Client: The target is a NusA N-terminal domain-containing protein from Rhodobacterales.

Target sequence: MSFQNFTETLTAKAKSLDITIHDLLVEIEREIISETQENYGSQYEYRVKINQDKGRLQLAQVLEVIEFVTDPNRQLSLDKAISLDPTLKVGDLVANQIEPIIPNTAQKYFEFQQLKIENLKINEL

Starting minibinder: MNYVPYSKDENYKSDMSEEEYERLSKIVILGVLIVFTPREGEDEESLKIIQELLDMMYELKYN

Computed backbone of the complex, before any changes:
Amino acid sequence: MSFQNFTETLTAKAKSLDITIHDLLVEIEREIISETQENYGSQYEYRVKINQDKGRLQLAQVLEVIEFVTDPNRQLSLDKAISLDPTLKVGDLVANQIEPIIPNTAQKYFEFQQLKIENLKINEL
Amino acid sequence: MNYVPYSKDENYKSDMSEEEYERLSKIVILGVLIVFTPREGEDEESLKIIQELLDMMYELKYN
Repeated sequence: MSFQNFTETLTAKAKSLDITIHDLLVEIEREIISETQENYGSQYEYRVKINQDKGRLQLAQVLEVIEFVTDPNRQLSLDKAISLDPTLKVGDLVANQIEPIIPNTAQKYFEFQQLKIENLKINEL
Repeated sequence: MNYVPYSKDENYKSDMSEEEYERLSKIVILGVLIVFTPREGEDEESLKIIQELLDMMYELKYN
């Protein structure tokens, strides 16, 4: 549960895969984006960042500020952007923070474990 | 629409406490690690990751 234990876990996993922790984090970020696209939509643009020391991730859906919008799923007009914040310029990003997705495999492991616990409780009565 | 200028320091707006959000972050990261490492037998590190994940998901659901 501590941040030290989390960092040790990532380090050990990187060693078992014979890759650097940096390469591991890149692959984790790619998978988080893939899960995000499946759940929230692949038509949007996302940014993810992992702070390995805290085990905190930052996941956002973003729009690029652009003068003439051709894809409103990925772009925001400069006129609308300066209404949000007058310091925004063409090429800047605006972000909507989104909740990260627990992978389906992890959910299945958890549900299976809960069923095992319930069966043990029933058998003890 | 809840867009703000992109910044890692200003993008966190959640009803969760900081501890709960950090726990969710770790659950997601550990869950992704399991997706990358399909079990090939007695990989001790994978078993530790699975147990840590299960403990954290239990705490998230029931605490």

Consultant: All structures and binding effects here are computed by a model, not measured.

Client: Step 1 mutates the binder with N11Q+Y21V+Y58T. On the target, N11 grazes Q58, Y21 rests on R56 and Y58 on F110. How does it compare with the reference, our best design so far?

Consultant: The prediction is essentially unchanged, so the starting design remains the reference. V21 still meets the target's R56, while Q11 and T58 make only faint contacts. Neither tyrosine ring seems essential in this combination.

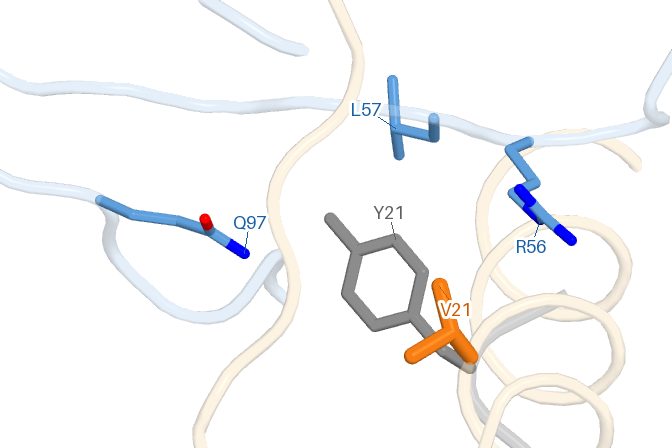
Y21V near the target's R56, L57 and Q97, with the old side chain gray, the new one orange and target residues blue. Only one of the repeated predictions is pictured each time, with dashes for its possible hydrogen bonds; only those that persist from model to model count as bonds in the text.

Client: Step 2 is E18D. Binder E18, in the first helix, forms a salt bridge with the target's R56.

Consultant: It is predicted to be tolerated, without displacing the reference. The shorter aspartate keeps both the charge and the bridge, which probably explains the tie.

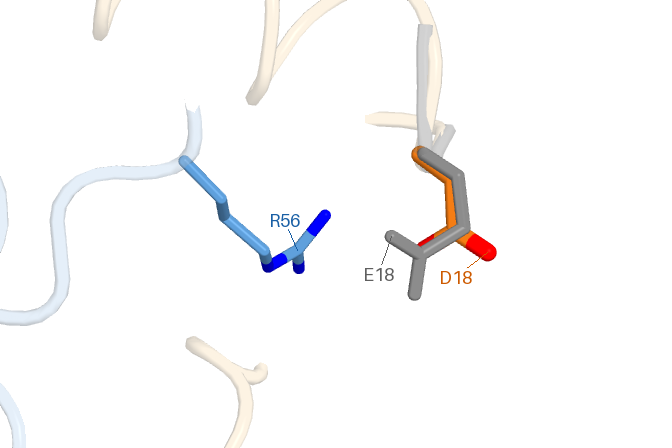
E18D beside the target's R56.

Client: Step 3 tries Y3W in the binder's N-terminal loop. Y3 hydrogen-bonds to the target's Q61 and lies against L63, V94, A95 and N96.

Consultant: The two come out level in the prediction, and Y3 stays. Tryptophan loses the hydrogen bond but covers the same patch plus the target's V62, so extra surface may offset the loss.

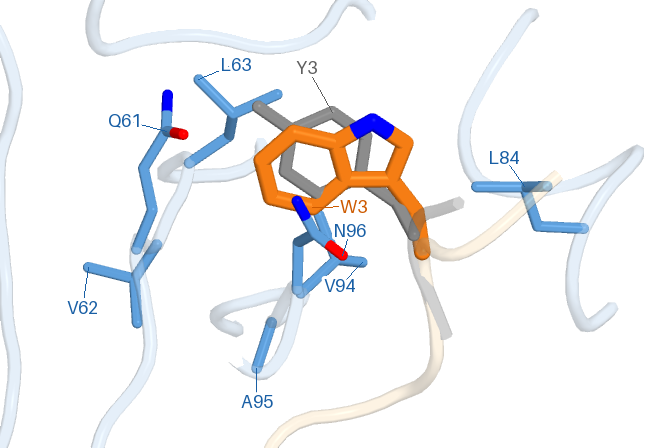
Y3W among the target's Q61, V62, L63, V94, A95 and N96.

Client: Step 4 is S25H+G31P+E59H. On the target, S25 touches R56 and hydrogen-bonds to the L57 backbone, G31 brushes P103 and A106, and E59 grazes M1.

Consultant: This is a far poorer predicted binder, and the model cannot place it reliably. Proline may disrupt the first helix, and histidine may not fit where serine does, but neither cause is isolated.

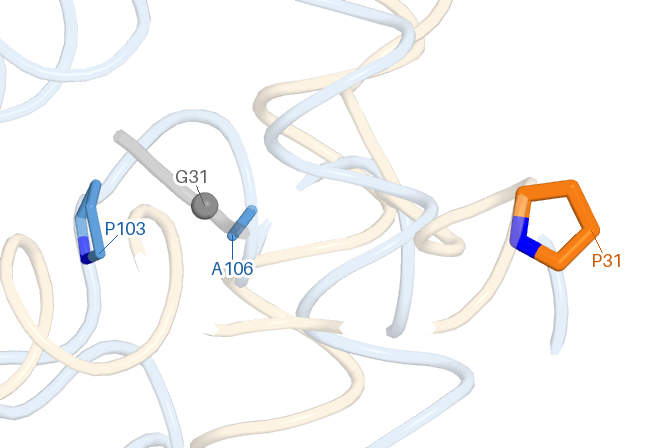
G31P near the target's P103 and A106, with the variant laid onto the earlier design's pose.

Client: What about step 5, P5K+F36L+E59K? P5 sits against the target's D85 and L88, F36 against its E27, I28 and E31, and E59 just reaches its M1.

Consultant: The modelled interface holds steady, and the reference stands. K5 retains the target's L88, L36 retains E27 and I28, and K59 has no lasting contact. Preserving the hydrophobic partners may be enough.

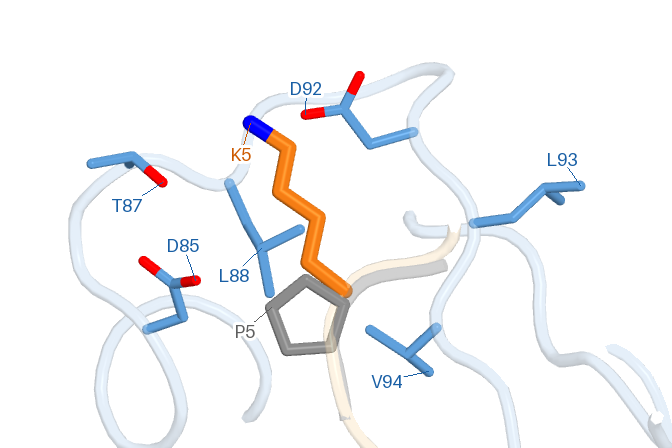
P5K near the target's D85, L88 and D92.

Client: Step 6 combines M1Q+Y3W+P5K. Binder M1 has no stable partner, Y3 covers the target patch around Q61 and V94, and P5 touches the target's D85 and L88.

Consultant: It comes out ahead in the prediction and becomes the reference. On the target, Q1 meets N96, W3 adds V62, and K5 keeps L88 while forming a salt bridge with D92. Together they may secure the loop better. Y3W alone makes no difference, and no single mutation can take the credit.

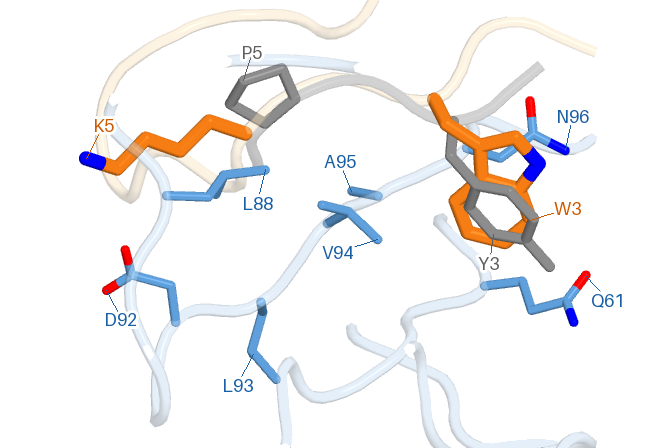
Y3W and P5K near the target's Q61, L88, D92 and V94.

Client: Step 7 is V28I+G31A, in the first helix. V28 nestles among the target's I32, L57, P100, I101 and I102, and G31 skims its P103 and A106.

Consultant: The modelled interface deteriorates sharply, so both are dropped. Binder I28 loses the target's I32, A31 only grazes A106, and binder Y21 changes backbone partners. Each mutation adds just one carbon, which suggests a tight fit at one or both sites.

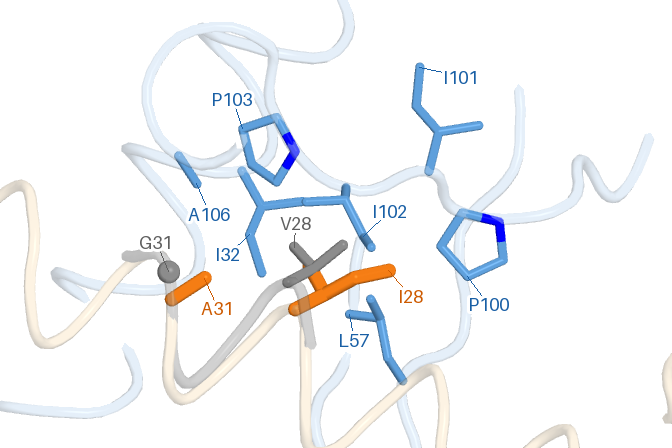
V28I and G31A near the target's I32, L57, P100, P103 and A106.

Client: In step 8 we have L24R. Binder L24 lies on the target's E99, P100 and I102.

Consultant: It falls behind in the prediction and is set aside. Arginine keeps those neighbors and hydrogen-bonds to the target's P100 backbone, so its contacts don't explain the decline. A charge may be costly on this partly hydrophobic patch unless something compensates.

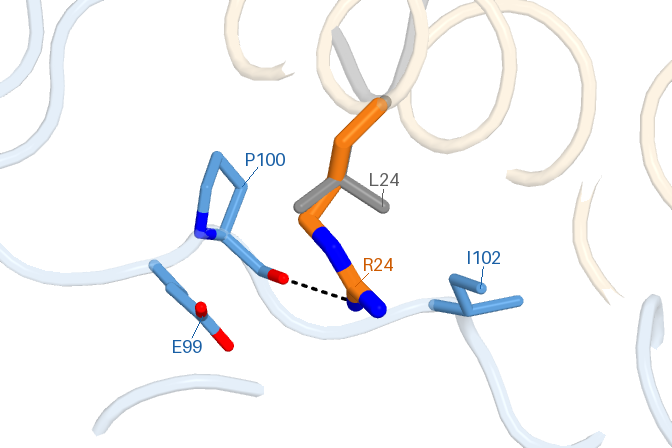
L24R beside the target's E99, P100 and I102.

Client: Step 9 is V4W+Y12E+Y21L. On the target, V4 pairs backbones with A95, Y12 rests on A60, A95 and Q97, and Y21 touches Q97 and P100 while hydrogen-bonding to the L59 and I98 backbones.

Consultant: The set is predicted to be damaging and is not kept. W4 reaches the target's Q58, A60 and Q97 but loses the backbone pairing, E12 has no lasting partner, and L21 meets only R56. The loop appears to shift, plausibly because its anchors are disturbed.

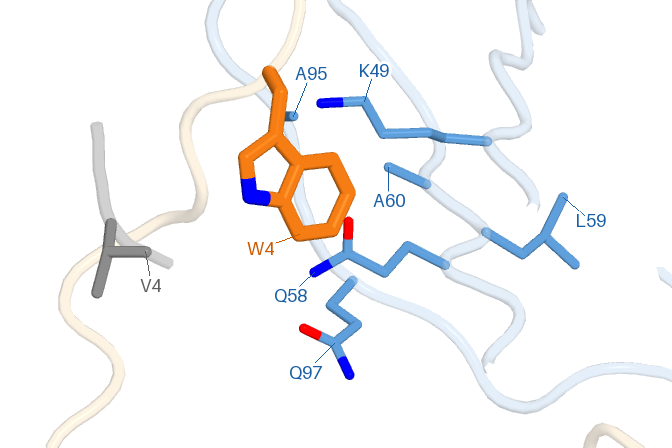
V4W near the target's Q58, A60, A95 and Q97, with the old binder laid onto the new pose.

Client: Step 10 brings V35H+T37E. V35 lightly touches the target's E31, P103 and T105, and T37 hydrogen-bonds to its K13.

Consultant: The prediction hardly moves, and neither does the reference. H35 hydrogen-bonds to the target's E31 and T105, while E37 gives up K13 and only brushes L17. Gain and loss may cancel.

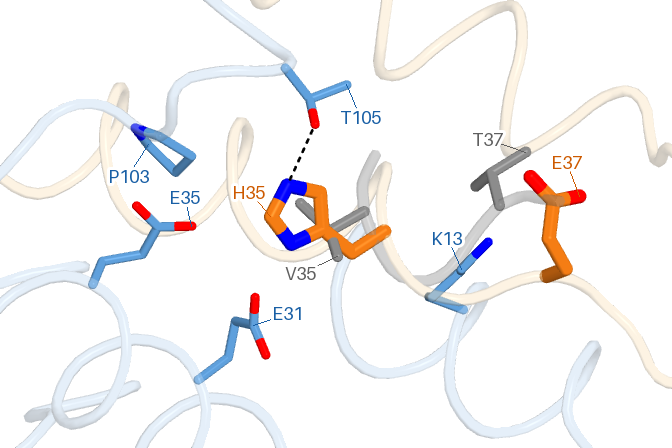
V35H and T37E near the target's K13, E31 and T105.

Client: Step 11 is N11Q+Y58T. Binder N11 now hydrogen-bonds to the target's Q58, and binder Y58 grazes the target's F110 and Q114.

Consultant: This is a poorer predicted binder, so it goes no further. Q11 loses the hydrogen bond, and T58 only skims the target's F110. The pair is tolerated alongside Y21V in step 1, where N11 has no such bond to lose, which may account for the difference.

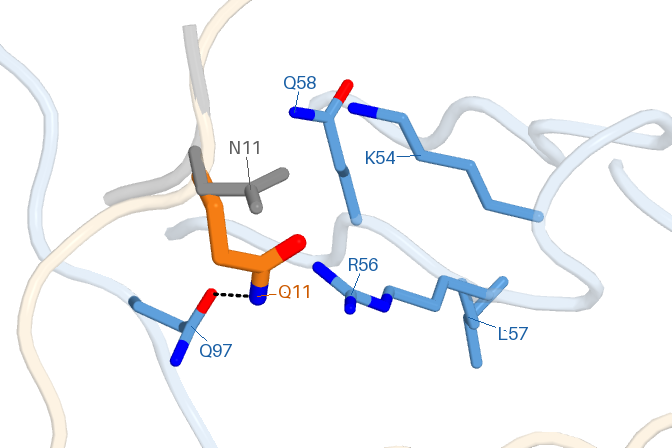
N11Q near the target's R56 and Q58.

Client: And step 12, I27L+V32W+V35W? On the target, I27 touches I102, V32 sits on I28 and E31, and V35 brushes E31, P103 and T105.

Consultant: The modelled interface deteriorates, leaving the reference in place. L27 keeps the target's I102, W32 spreads onto I32, E35 and P103, and W35 rests on T105. However, binder F36, E45 and I49 lose contacts, so the large rings may push the helices out of position.

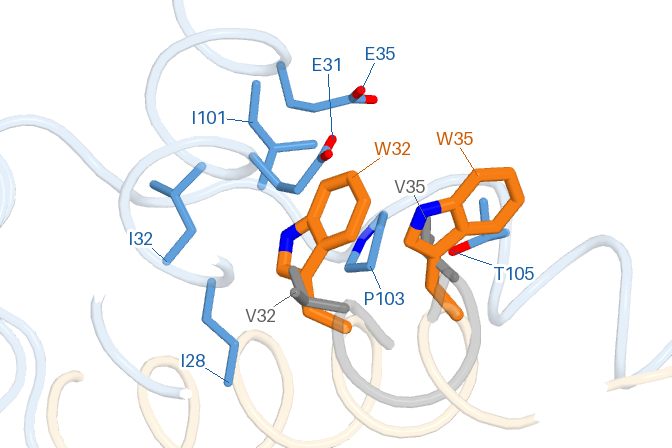
V32W and V35W near the target's I28, E31, I32, E35, P103 and T105.

Client: Step 13 is N2R+W3K. N2 makes a backbone hydrogen bond with the target's N96, and W3 covers its Q61, V62, L63 and V94 through N96.

Consultant: It comes out behind in the prediction and is discarded. R2 gains a salt bridge with the target's E64, but K3 merely grazes L93, and binder K5 takes over V4's backbone pairing with the target's A95. Without the aromatic ring, the loop seems to slip out of register.

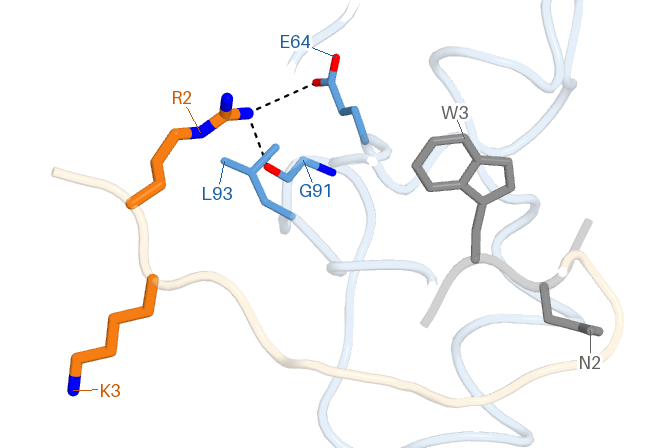
N2R and W3K near the target's E64, G91 and L93, with the old binder laid onto the new pose.

Client: Step 14 tries Y12D+L53A+L54F. Y12 lies on the target's A60, A95 and Q97. In the second helix, L53 touches the target's A106, and L54 its Y109, F110 and Q113.

Consultant: These are predicted to be very damaging, and none is retained. D12 meets only the target's Q58, A53 loses contact, and F54 trades Y109 for I117. Hydrophobic cover is probably lost in both loop and helix, though the blame cannot be divided.

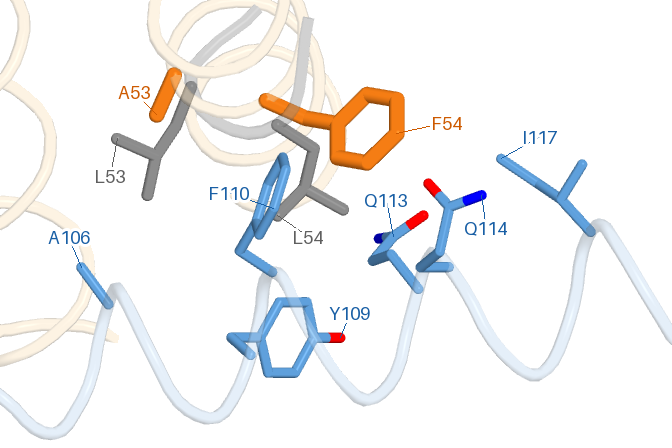
L53A and L54F near the target's A106, Y109, F110, Q113 and I117.

Client: Step 15 is I27H+L54R. I27 rests on the target's I102, and L54 on its Y109, F110 and Q113.

Consultant: It falls far behind the reference in the prediction and is dropped. H27 still touches the target's I102, but R54 keeps only Q113. As with phenylalanine, Y109 is lost, suggesting that leucine fits this aromatic patch especially well. Histidine's polarity could also contribute.

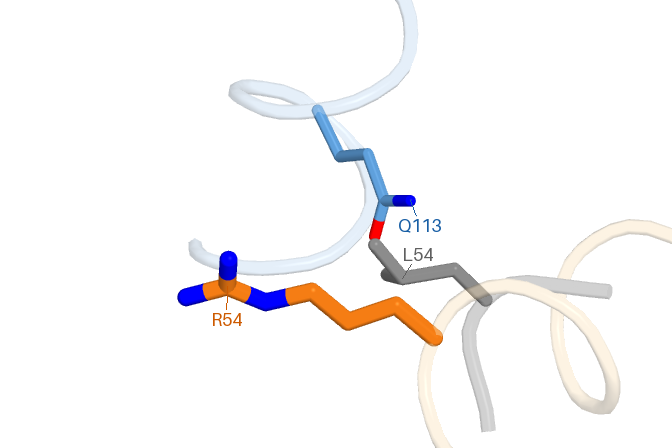
L54R beside the target's Q113, with the old binder laid onto the new pose.

Client: Step 16 is M56Q, in the second helix. Binder M56 has no lasting contact with the target.

Consultant: The modelled interface improves, making this the reference. Q56 lies against the target's T9 and hydrogen-bonds to it. Glutamine has about methionine's reach, and its amide likely suits the threonine hydroxyl better. As the only mutation, it earns the credit.

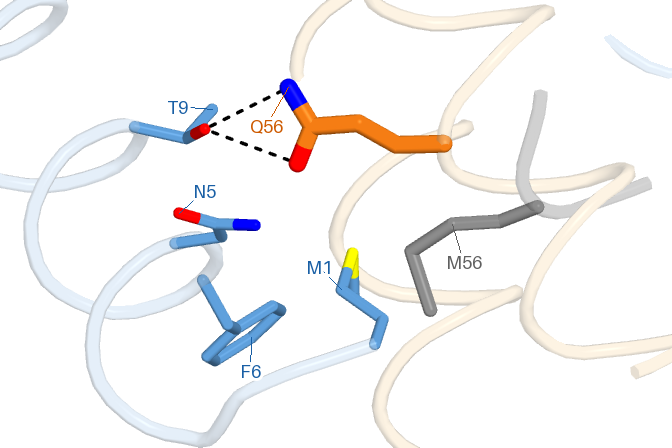
M56Q near the target's M1, F6 and T9, with the old binder laid onto the new pose.

Client: Step 17 combines N11P+L24R+I49E. N11 brushes the target's R56 and Q58, L24 touches its E99 and P100, and I49 now has no stable partner.

Consultant: The prediction is a draw, so the reference is unchanged. P11 stays in faint contact, while R24 forms a salt bridge with the target's E99, and E49 with its K13. These pairings may supply the compensation that arginine lacks in step 8.

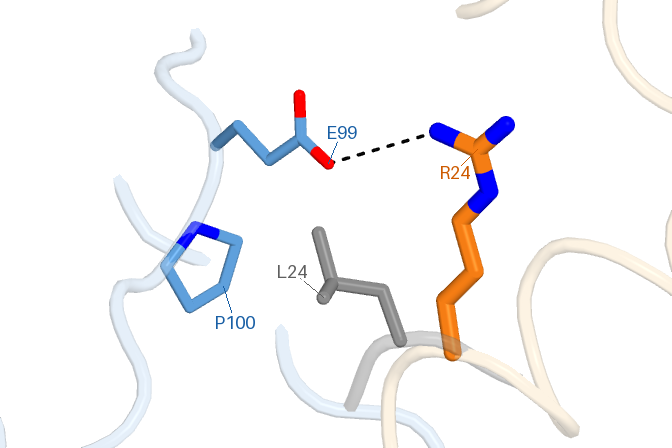
L24R beside the target's E99 and P100.

Client: Step 18 is E10G+P38A. E10, in the loop, grazes the target's Q58, and P38, late in the first helix, makes no lasting contact.

Consultant: This is a better predicted binder and takes over as the reference. G10 makes a backbone hydrogen bond with the target's Q58, A38 meets its Y109, and binder R39 gains a salt bridge with its E31. Glycine may let the loop bend closer, and alanine may regularize the helix, but their effects are not separated.

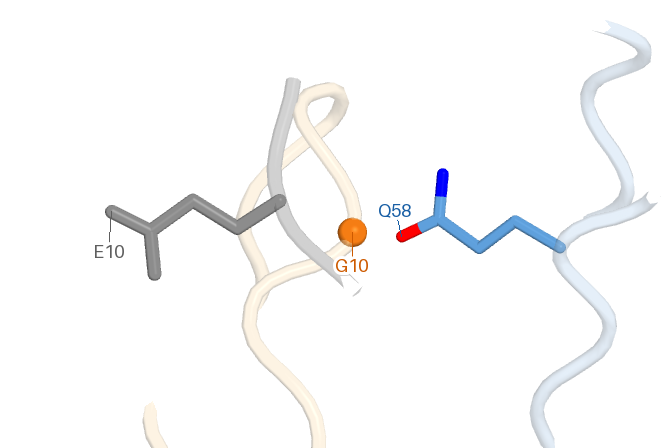
E10G beside the target's Q58.

Client: Step 19 is E22P+I29P+V32I, all in the first helix. On the target, E22 touches K54 and R56, I29 sits on F6, I28 and I50, and V32 on I28, E31 and P103.

Consultant: The trio is predicted to be damaging and is not adopted. P22 loses contact, P29 keeps the target's F6 but exchanges I28 and I50 for L57, and binder I32 adds the target's I32. The prolines probably strain the helix, since they cannot donate backbone hydrogen bonds.

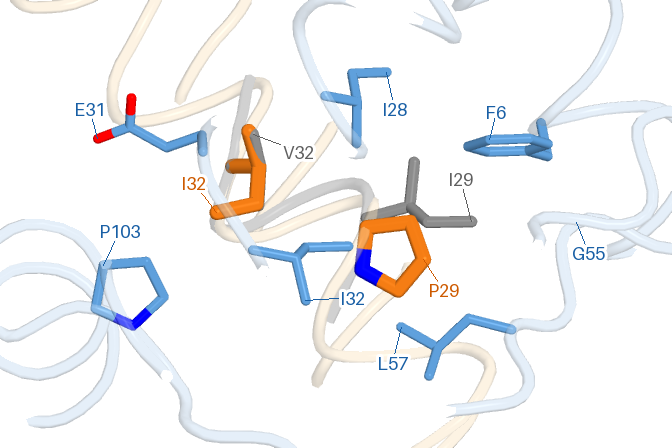
I29P and V32I near the target's F6, I28, E31, I32, L57 and P103.

Client: Which design is best overall?

Consultant: The one from step 18, carrying M1Q+Y3W+P5K+E10G+P38A+M56Q. It is a far better predicted binder than the starting design, and its interface is modelled with confidence.

Final sequence: QNWVKYSKDGNYKSDMSEEEYERLSKIVILGVLIVFTAREGEDEESLKIIQELLDQMYELKYN

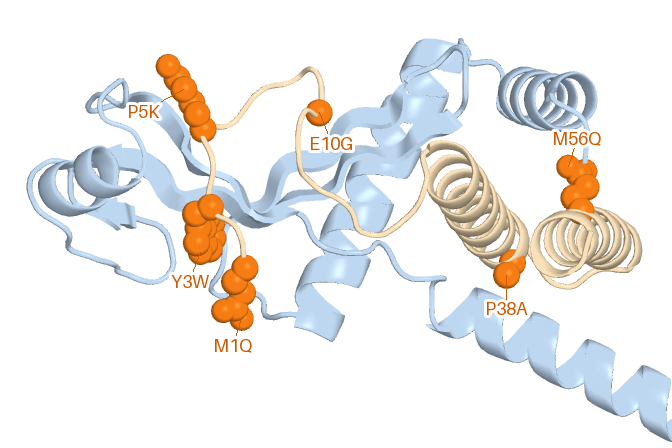
The whole final complex, with the target pale blue, the binder pale orange and side chains that differ from the start as orange spheres.

Client: What does this target want from a binder?

Consultant: The predictions favor an extended loop and two closely fitted helices. In the loop, they favor tyrosine or tryptophan at binder position 3, over the target's Q61, L63 and V94, with V4 and Y6 pairing backbones with the target's A95 and L93. Y12 stays, since both acidic replacements occur in poorer predicted binders.

In the first helix, they favor small S25 and G31, with V28, I29, V32 and L33 against the hydrophobic surface formed by the target's F6, I28, I32, L57 and P100. In the second, they favor L54 on the target's Y109 and F110, and glutamine at 56 for the target's T9. G10 and A38 are favored as a pair, and Q1 and K5 in company with W3.

The modelled results argue against prolines within the first helix, extra bulk around binder positions 28, 31 and 32, and charges in place of hydrophobic anchors. Most of these warnings come from combined mutations, so they are less certain for any one position. New contacts alone do not ensure better predicted binding, particularly when they displace existing ones.